# Nanobody mutations against a Hyphomicrobiales proteophosphoglycan

Target, proteophosphoglycan from Hyphomicrobiales: MAQDRAKDNRQDAAEELAKMRGGASSEASRPEPELCGDIGMKIARDGTWYYQGSPIRRIALSKLFSTVLRKEEDGIHYLVTPVEKVSVEVEDSPFVAVAMDVTGEGADQTLRFRTNLDDDVEADGEHPLSFRSEEDGSFTPFVRVRGALEARIARSVFYDLVERAVEKDGELGIWSSGSFFPFPESD

Starting nanobody, numbered sequentially: QVQLQESGGGLVQAGGSLRLSCAASGSISSLKSMGWYRQAPGKEREFVAGISRTGIRIYADSVKGRFTISRDNDTVYLQMNSLKPEDTAVYYCAASEEFGRFRESSMDYWGQGTQVTVSS

Structure prediction before any mutation:
């Protein structure tokens, strides 16, 4: 019992990933993934992954789970493998952008973000910045990581982002990689 | 050259509300970012909320959803609702001549501060 606990988080999560990738499924079958409900996977607001109420402390396991994460048209996040599909509770966003590097200036500026899971994302037309307007007149910035998955841009990074705002054709916004991303208008 | 004057501080019970005002005087047409900071006893001064001339608003996580910043010409306001004892601090108005400047080190002008005390 105690020895199992000493290795439980790493091996339990790795075993769950193997089951999801079809390690225990029947051979030869290639049906569409079956929705198997909820296995207790959650992504907290700070980007920490939880499995059955316990935080996954090893970032490498969280990265592996994130490789099969998808956000579908119903707005729900799923871990999707060839043999199964399970829901994931996401409190705010599946990733958090925790750093930004800037190169170039003006219309030649490029913004590159690093997520809490060490993804490296250049903001451009395929990985756009987007903004959620809040009822208090502020906005929350996001960058597209892949598919419909976004990273919420952390406040420390957001300060740097706003400092690079420029006006283009009467709109306040920010350039990255040849794309201009207008900020939401207030009131 | 620019002077900032806070008003509206005071004593309030937890769960109550206060509205702070900051009036700017002098060469105020150059102010492009304004905001509120606070300093509790024994703590470093921290950002509360900011607003640009173009209407960009940003809030500290600890106050988001409870505080609202607004601007009417040369006056900036901070509506503080659902106040908690942790909000007890001296509140400072600050302003910058540049857009998007909400870091403390980027502020050009500071008010004298107004005390807000939230009792339980």
């Amino acid at each position: 019992m105690a020895q199992d606990r000493a290795k439980d988080n790493r091996q339990d999560a790795a075993e769950e990933l193997a089951k999801m990738r079809g390690g225990a499924s029947s051979e030869a079958s290639r049906p569409e993934p079956e929705l198997c409900g909820d296995i207790g996977m959650k992504i907290a607001r700070d980007g920490t992954w939880y499995y059955q109420g316990s935080p996954i402390r090893r970032i490498a396991l969280s990265k592996l789970f994130s490789t099969v994460l998808r956000k579908e048209e119903d707005g729900i996040h799923y871990l999707v493998t060839p043999v199964e599909k399970v829901s994931v509770e996401v409190e705010d966003s599946p990733f958090v952008a925790v750093a930004m590097d800037v190169t170039g200036e003006g219309a030649d500026q490029t913004l590159r973000f690093r997520t809490n899971l060490d993804d490296d994302v250049e903001a451009d037309g395929e990985h756009p910045l987007s903004f959620r307007s809040e009822e208090d007149g502020s906005f929350t910035p996001f960058v597209r990581v892949r598919g419909a998955l976004e990273a919420r841009i952390a406040r420390s990074v957001f300060y740097d982002l706003v400092e690079r705002a420029v006006e283009k054709d009467g709109e306040l916004g920010i350039w990255s990689s040849g794309s201009f991303f207008p900020f939401p208008e207030s009131d | 050259q620019v002077q900032l004057q806070e008003s509206g501080g005071g004593l309030v019970q937890a769960g109550g509300s206060l509205r702070l005002s900051c009036a700017a005087s002098g060469s105020i047409s150059s102010l492009k970012s304004m905001g509120w900071y606070r300093q509790a006893p024994g703590k470093e001064r921290e950002f509360v909320a900011g607003i640009s001339r173009t209407g960009i608003r940003i809030y500290a996580d600890s106050v988001k959803g409870r505080f609202t910043i607004s601007r009417d010409n040369d006056t900036v306001y901070l509506q503080m609702n659902s106040l908690k004892p942790e909000d007890t601090a001296v509140y400072y108005c600050a302003a910058s001549e540049e857009f998007g400047r909400f870091r403390e080190s980027s502020m050009d002008y500071w008010g004298q501060g107004t005390q807000v005390t939230v009792s339980s």

All structures and binding effects here were computed from predicted complexes rather than measured.

## I58L/G100Y

I58L/G100Y was predicted to bind far better than the starting nanobody. In CDR2, L58 kept isoleucine's contacts with target F158 and Y159 and added R155. In CDR3, G100 had only grazed target V162 and E163, whereas Y100 lay against V162, A165, L172 and F183, taking over the last two from binder I56. Binder R57 also gained a backbone hydrogen bond with target G137, and binder F102 reached target F158.

Covering a hydrophobic patch with a large side chain plausibly helped, although neither mutation was tested alone. Both were carried forward.

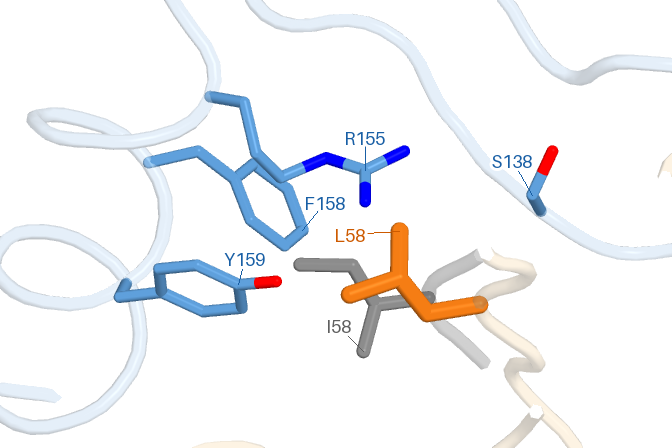
I58L beside target R155, F158 and Y159, with the old side chain gray, the new one orange and target residues blue. Throughout, dashed lines are the polar contacts of just the one model drawn; the text follows the consensus of the predictions, so the two can differ.

## F99Y/R103K

F99Y/R103K came out far behind the best design so far in the prediction. In CDR3, F99 had touched target L172, while R103 had rested against target Y159 and formed salt bridges with D160 and E163. The variant could not be placed reliably, leaving its contacts unknown. Lysine keeps the charge but may bridge two carboxylates less well than arginine's broad guanidinium group.

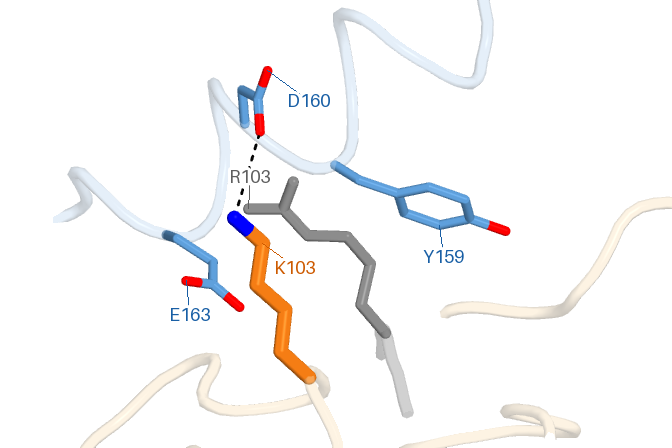
R103K with target Y159, D160 and E163.

## I56M/Y100A

The predicted effect of I56M/Y100A was strongly negative. In CDR2, M56 kept target F139 and exchanged E185 for F183. Binder A100 lost tyrosine's reach to target L172 and F183 and only brushed V162, E163 and A165. The longer residue at 56 apparently could not make up for the missing ring.

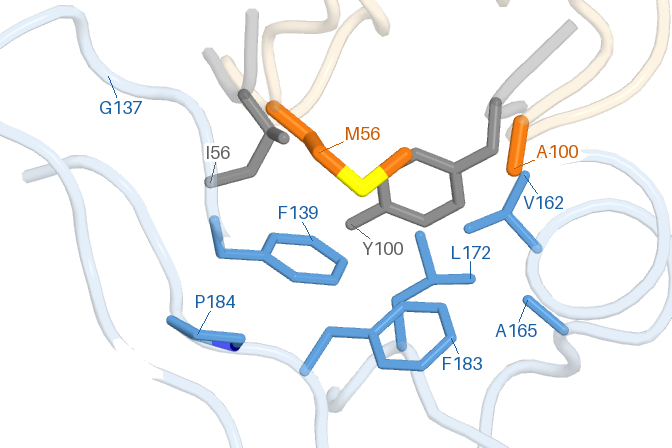
Y100A and I56M near target F139, V162, L172 and F183.

## L58Q/S106T

L58Q/S106T was predicted to weaken binding greatly, and no dependable complex emerged. Binder L58 had sat against target R155, F158 and Y159, a largely aromatic surface that may suit a polar amide poorly. In CDR3, threonine's extra methyl could also have disturbed the hydrogen bond from S106 to target E163.

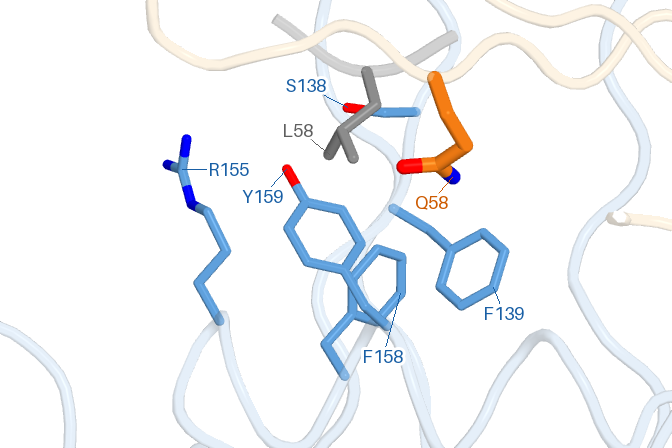
L58Q beside target R155, F158 and Y159.

## F99V/F102I

F99V/F102I was predicted to bind worse. Binder V99 still touched target L172. In the same loop, I102 retained target Y159 and V162 and gained a backbone hydrogen bond to E163, but lost F158. Binder L58 and Y59 also lost their contacts with target R155. Isoleucine may be too short to span this helix face as phenylalanine did.

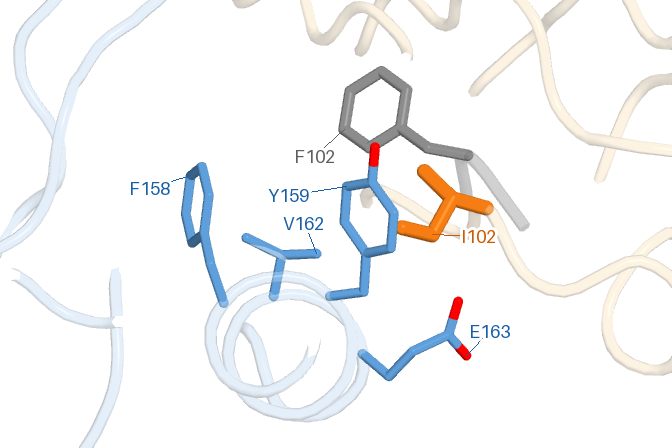
F102I with target F158, Y159, V162 and E163.

## F99L/S106F

In the prediction, F99L/S106F fell far behind, with no trustworthy binding geometry. Phenylalanine cannot supply the hydroxyl that binder S106 had offered near target E163, and its bulk may have crowded the loop. Whether binder L99 preserved the contact with target L172 was unknown.

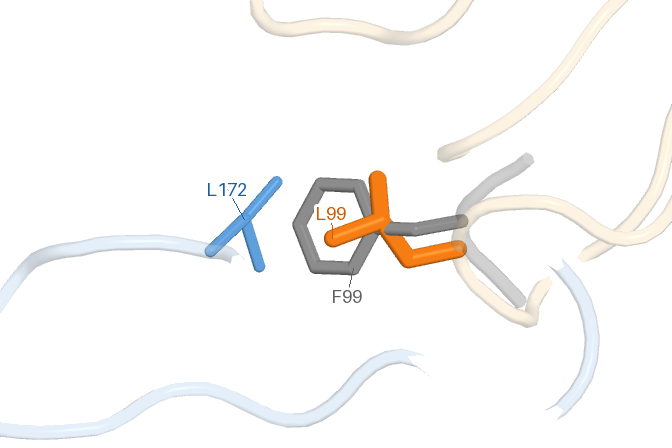
F99L beside target L172.

## G55P/F102L

G55P/F102L was predicted to be highly deleterious, and the nanobody's placement was uncertain. G55 in CDR2 had only skimmed target G137 and S186, but proline restricts the backbone and might have reshaped the loop. Leucine at binder position 102 removed the ring that had met target F158, Y159 and V162.

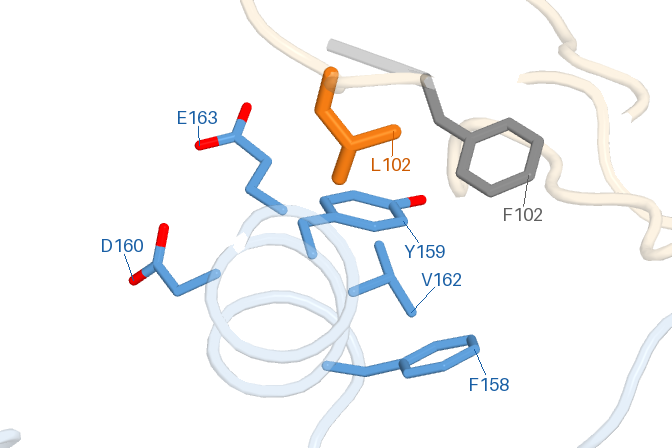
F102L near target F158, Y159 and V162.

## Y100R/F102S

Y100R/F102S was predicted to bind much worse. The two binder rings had covered a nonpolar stretch of the target, including F158, V162, L172 and F183. No reliable arrangement was found for the variant, but a charged residue and a small polar one would be expected to match that surface poorly.

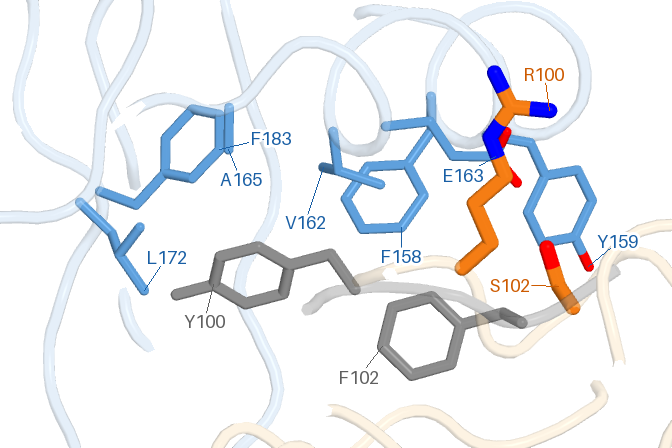
Y100R and F102S laid onto the earlier design's pose, with target F158, V162, L172 and F183.

## I56L/Y100A

For I56L/Y100A, the predicted effect was negative. Binder L56 kept target F139 and traded E185 for V162. Binder A100 held only target V162, giving up A165, L172 and F183, and the backbone bond between binder R57 and target G137 disappeared. Lost hydrophobic coverage was again a likely cost.

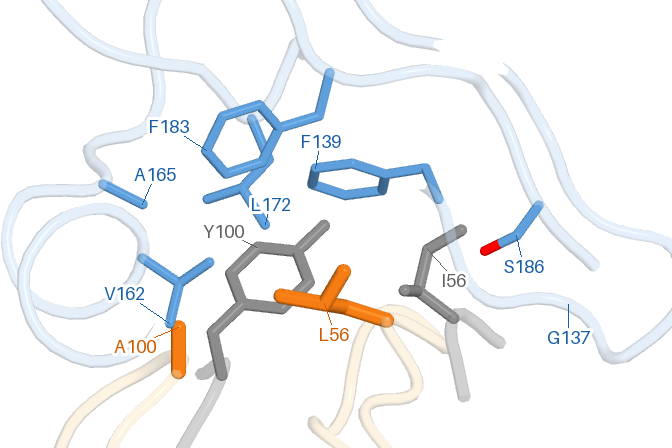
Y100A and I56L with target F139, V162, L172 and F183.

## R53S/R103K

R53S/R103K was predicted to weaken binding sharply and gave no credible docked structure. R53 in CDR2 had made no consistent target contact, whereas binder R103 had paired with target D160 and E163. This second setback with lysine suggested that arginine's shape mattered, though an indirect effect of R53S remained possible.

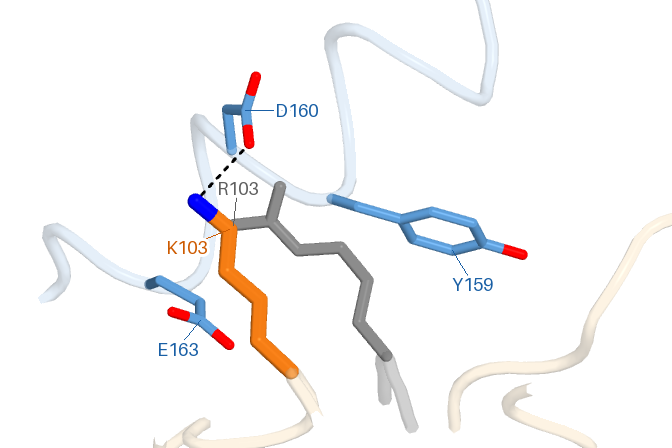
R103K beside target Y159, D160 and E163.

## Y59R/F102I

Y59R/F102I came out far behind in the prediction, its binding mode unresolved. Y59 in CDR2 had leaned on target D136 and hydrogen-bonded through its backbone to R155. The earlier variant containing F102I had suffered less, so Y59R may have added a penalty, perhaps by bringing positive charge near target R155.

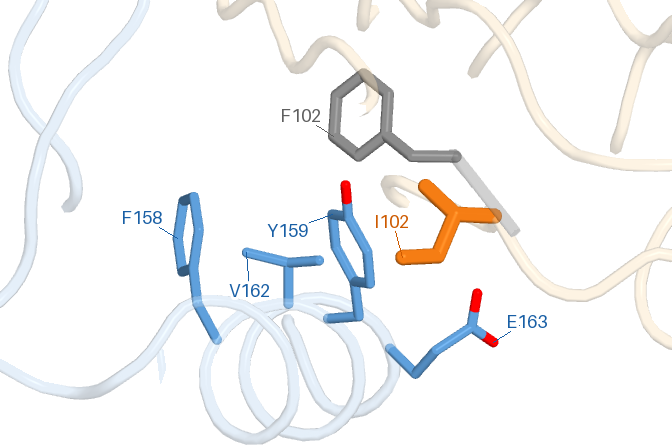
F102I near target F158, Y159 and V162.

## L58E/R103H

The prediction for L58E/R103H was strongly negative, and the complex was too uncertain to interpret. Glutamate put a charge where binder L58 had met target F158 and Y159. Histidine, shorter than arginine and mostly neutral, was unlikely to maintain the salt bridges to target D160 and E163.

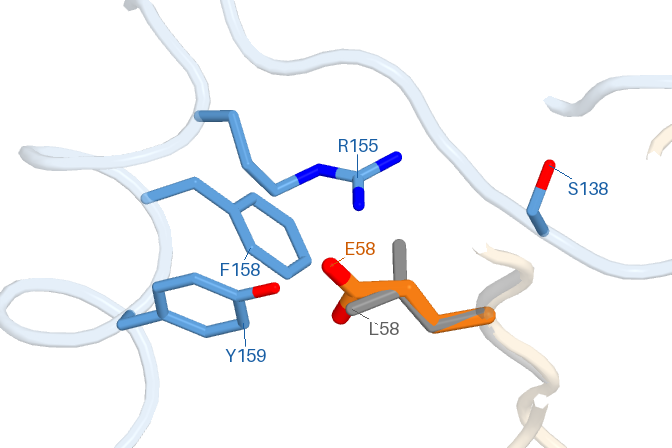
L58E laid onto the earlier design's pose, with target R155, F158 and Y159.

## I28T/Y100A

I28T/Y100A was predicted to be deleterious. Position 28 in CDR1 had no persistent target contact before or after. Binder A100 again retained only target V162, while binder I56 picked up target L172 and F183. Every variant containing Y100A had fallen behind, which pointed to a need for bulk at that position.

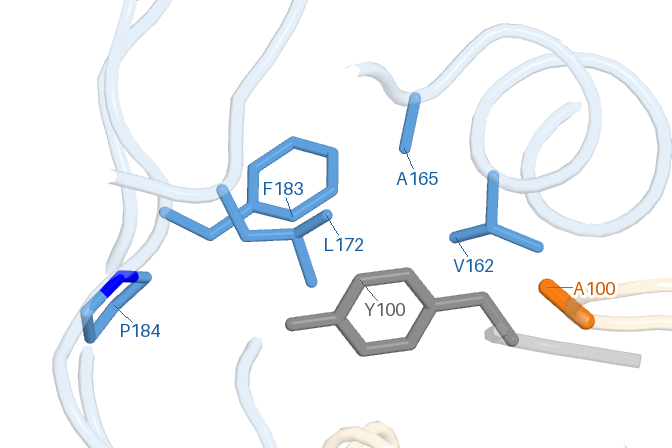
Y100A with target V162, A165, L172 and F183.

## E97P/Y100M

E97P/Y100M was predicted to strengthen binding. Binder M100 kept target V162, L172 and F183 and exchanged A165 for F139. Binder G55 gained a backbone hydrogen bond to target S186, binder F99 reached target E167, and binder K64 no longer sat near the like-charged target R155.

The patch thus seemed to accept a long, flexible hydrophobic chain in place of a ring. Position 97 in CDR3 made no stable target contact in either form, but proline may have contributed by stiffening the loop. Both mutations were carried forward.

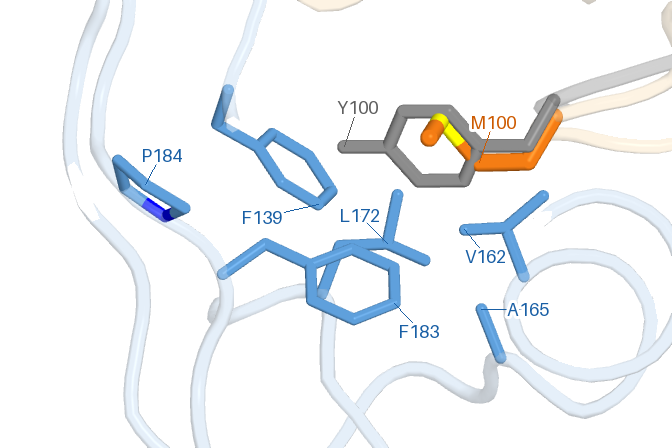
Y100M among target F139, V162, L172 and F183.

## R57V/Y59I

Against the updated best design so far, R57V/Y59I was predicted to bind far worse. In CDR2, V57 touched target G137 and S138 but lacked arginine's backbone hydrogen bond with G137. Binder I59 preserved tyrosine's contacts with target D136 and R155. Binder F102 lost target F158, while binder D61 gained a salt bridge to target R155. These mixed changes did not readily explain so large a drop.

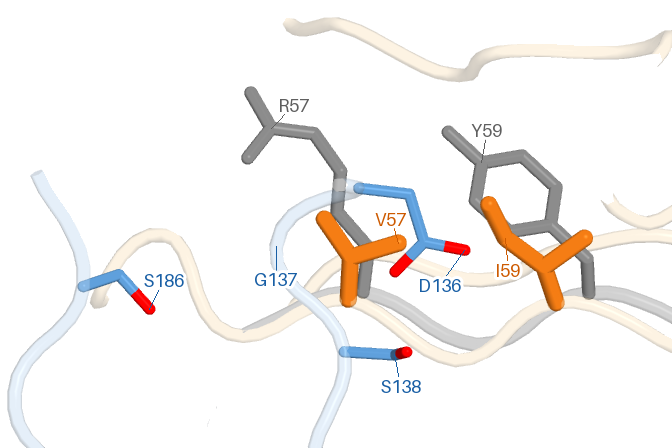
R57V and Y59I beside target D136, G137 and S138.

## I56F/R103W

I56F/R103W had a large negative predicted effect and yielded no well-defined complex. Tryptophan could not replace the salt bridges from binder R103 to target D160 and E163. Phenylalanine may also have been too bulky where binder I56 had met target F139.

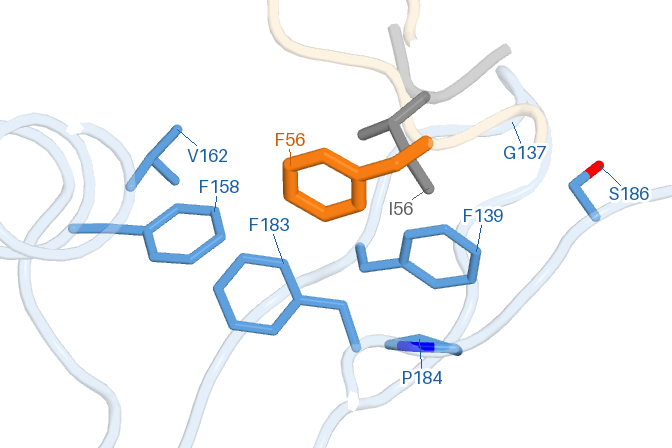
I56F near target F139, V162 and F183.

## What this target wants from a binder

The best design overall was I58L/E97P/G100M relative to the start. It was predicted to bind far better than the starting nanobody, with moderate confidence in the modelled interface.

Final sequence: QVQLQESGGGLVQAGGSLRLSCAASGSISSLKSMGWYRQAPGKEREFVAGISRTGIRLYADSVKGRFTISRDNDTVYLQMNSLKPEDTAVYYCAASPEFMRFRESSMDYWGQGTQVTVSS

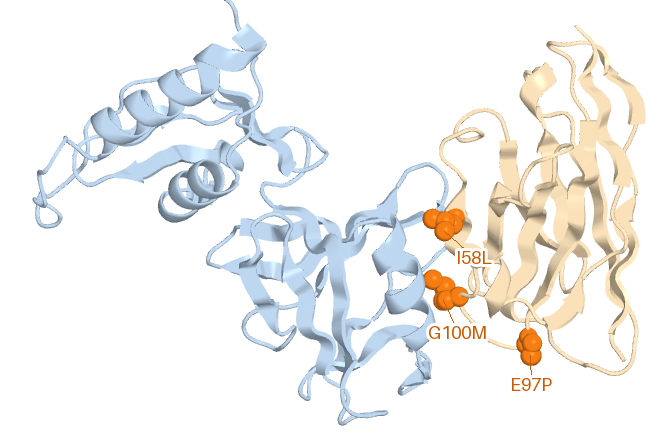
The final complex, with the target pale blue, the binder pale orange and side chains that differ from the start as orange spheres.

The predictions favored hydrophobic coverage of the target helix bearing F158, Y159 and V162 and of the adjoining F139, L172 and F183. On the binder, that meant leucine at 58, phenylalanine at 102 and a large side chain at 100, with methionine in the best design and tyrosine also accommodated. Binder I56 and F99 extended this coverage.

Around that core, they favored binder R103 facing target D160 and E163, with a small hydrogen-bonding serine at binder position 106. They also favored retaining binder G55, R57 and Y59, whose backbones bonded to target S186, G137 and R155, respectively.

The changes to avoid, by these predictions, were alanine or arginine at binder position 100, polar or charged residues at 58, loss of the ring at 102 and replacement of arginine at 103, even by lysine. Because mutations always came in pairs, each single-position preference remained an inference.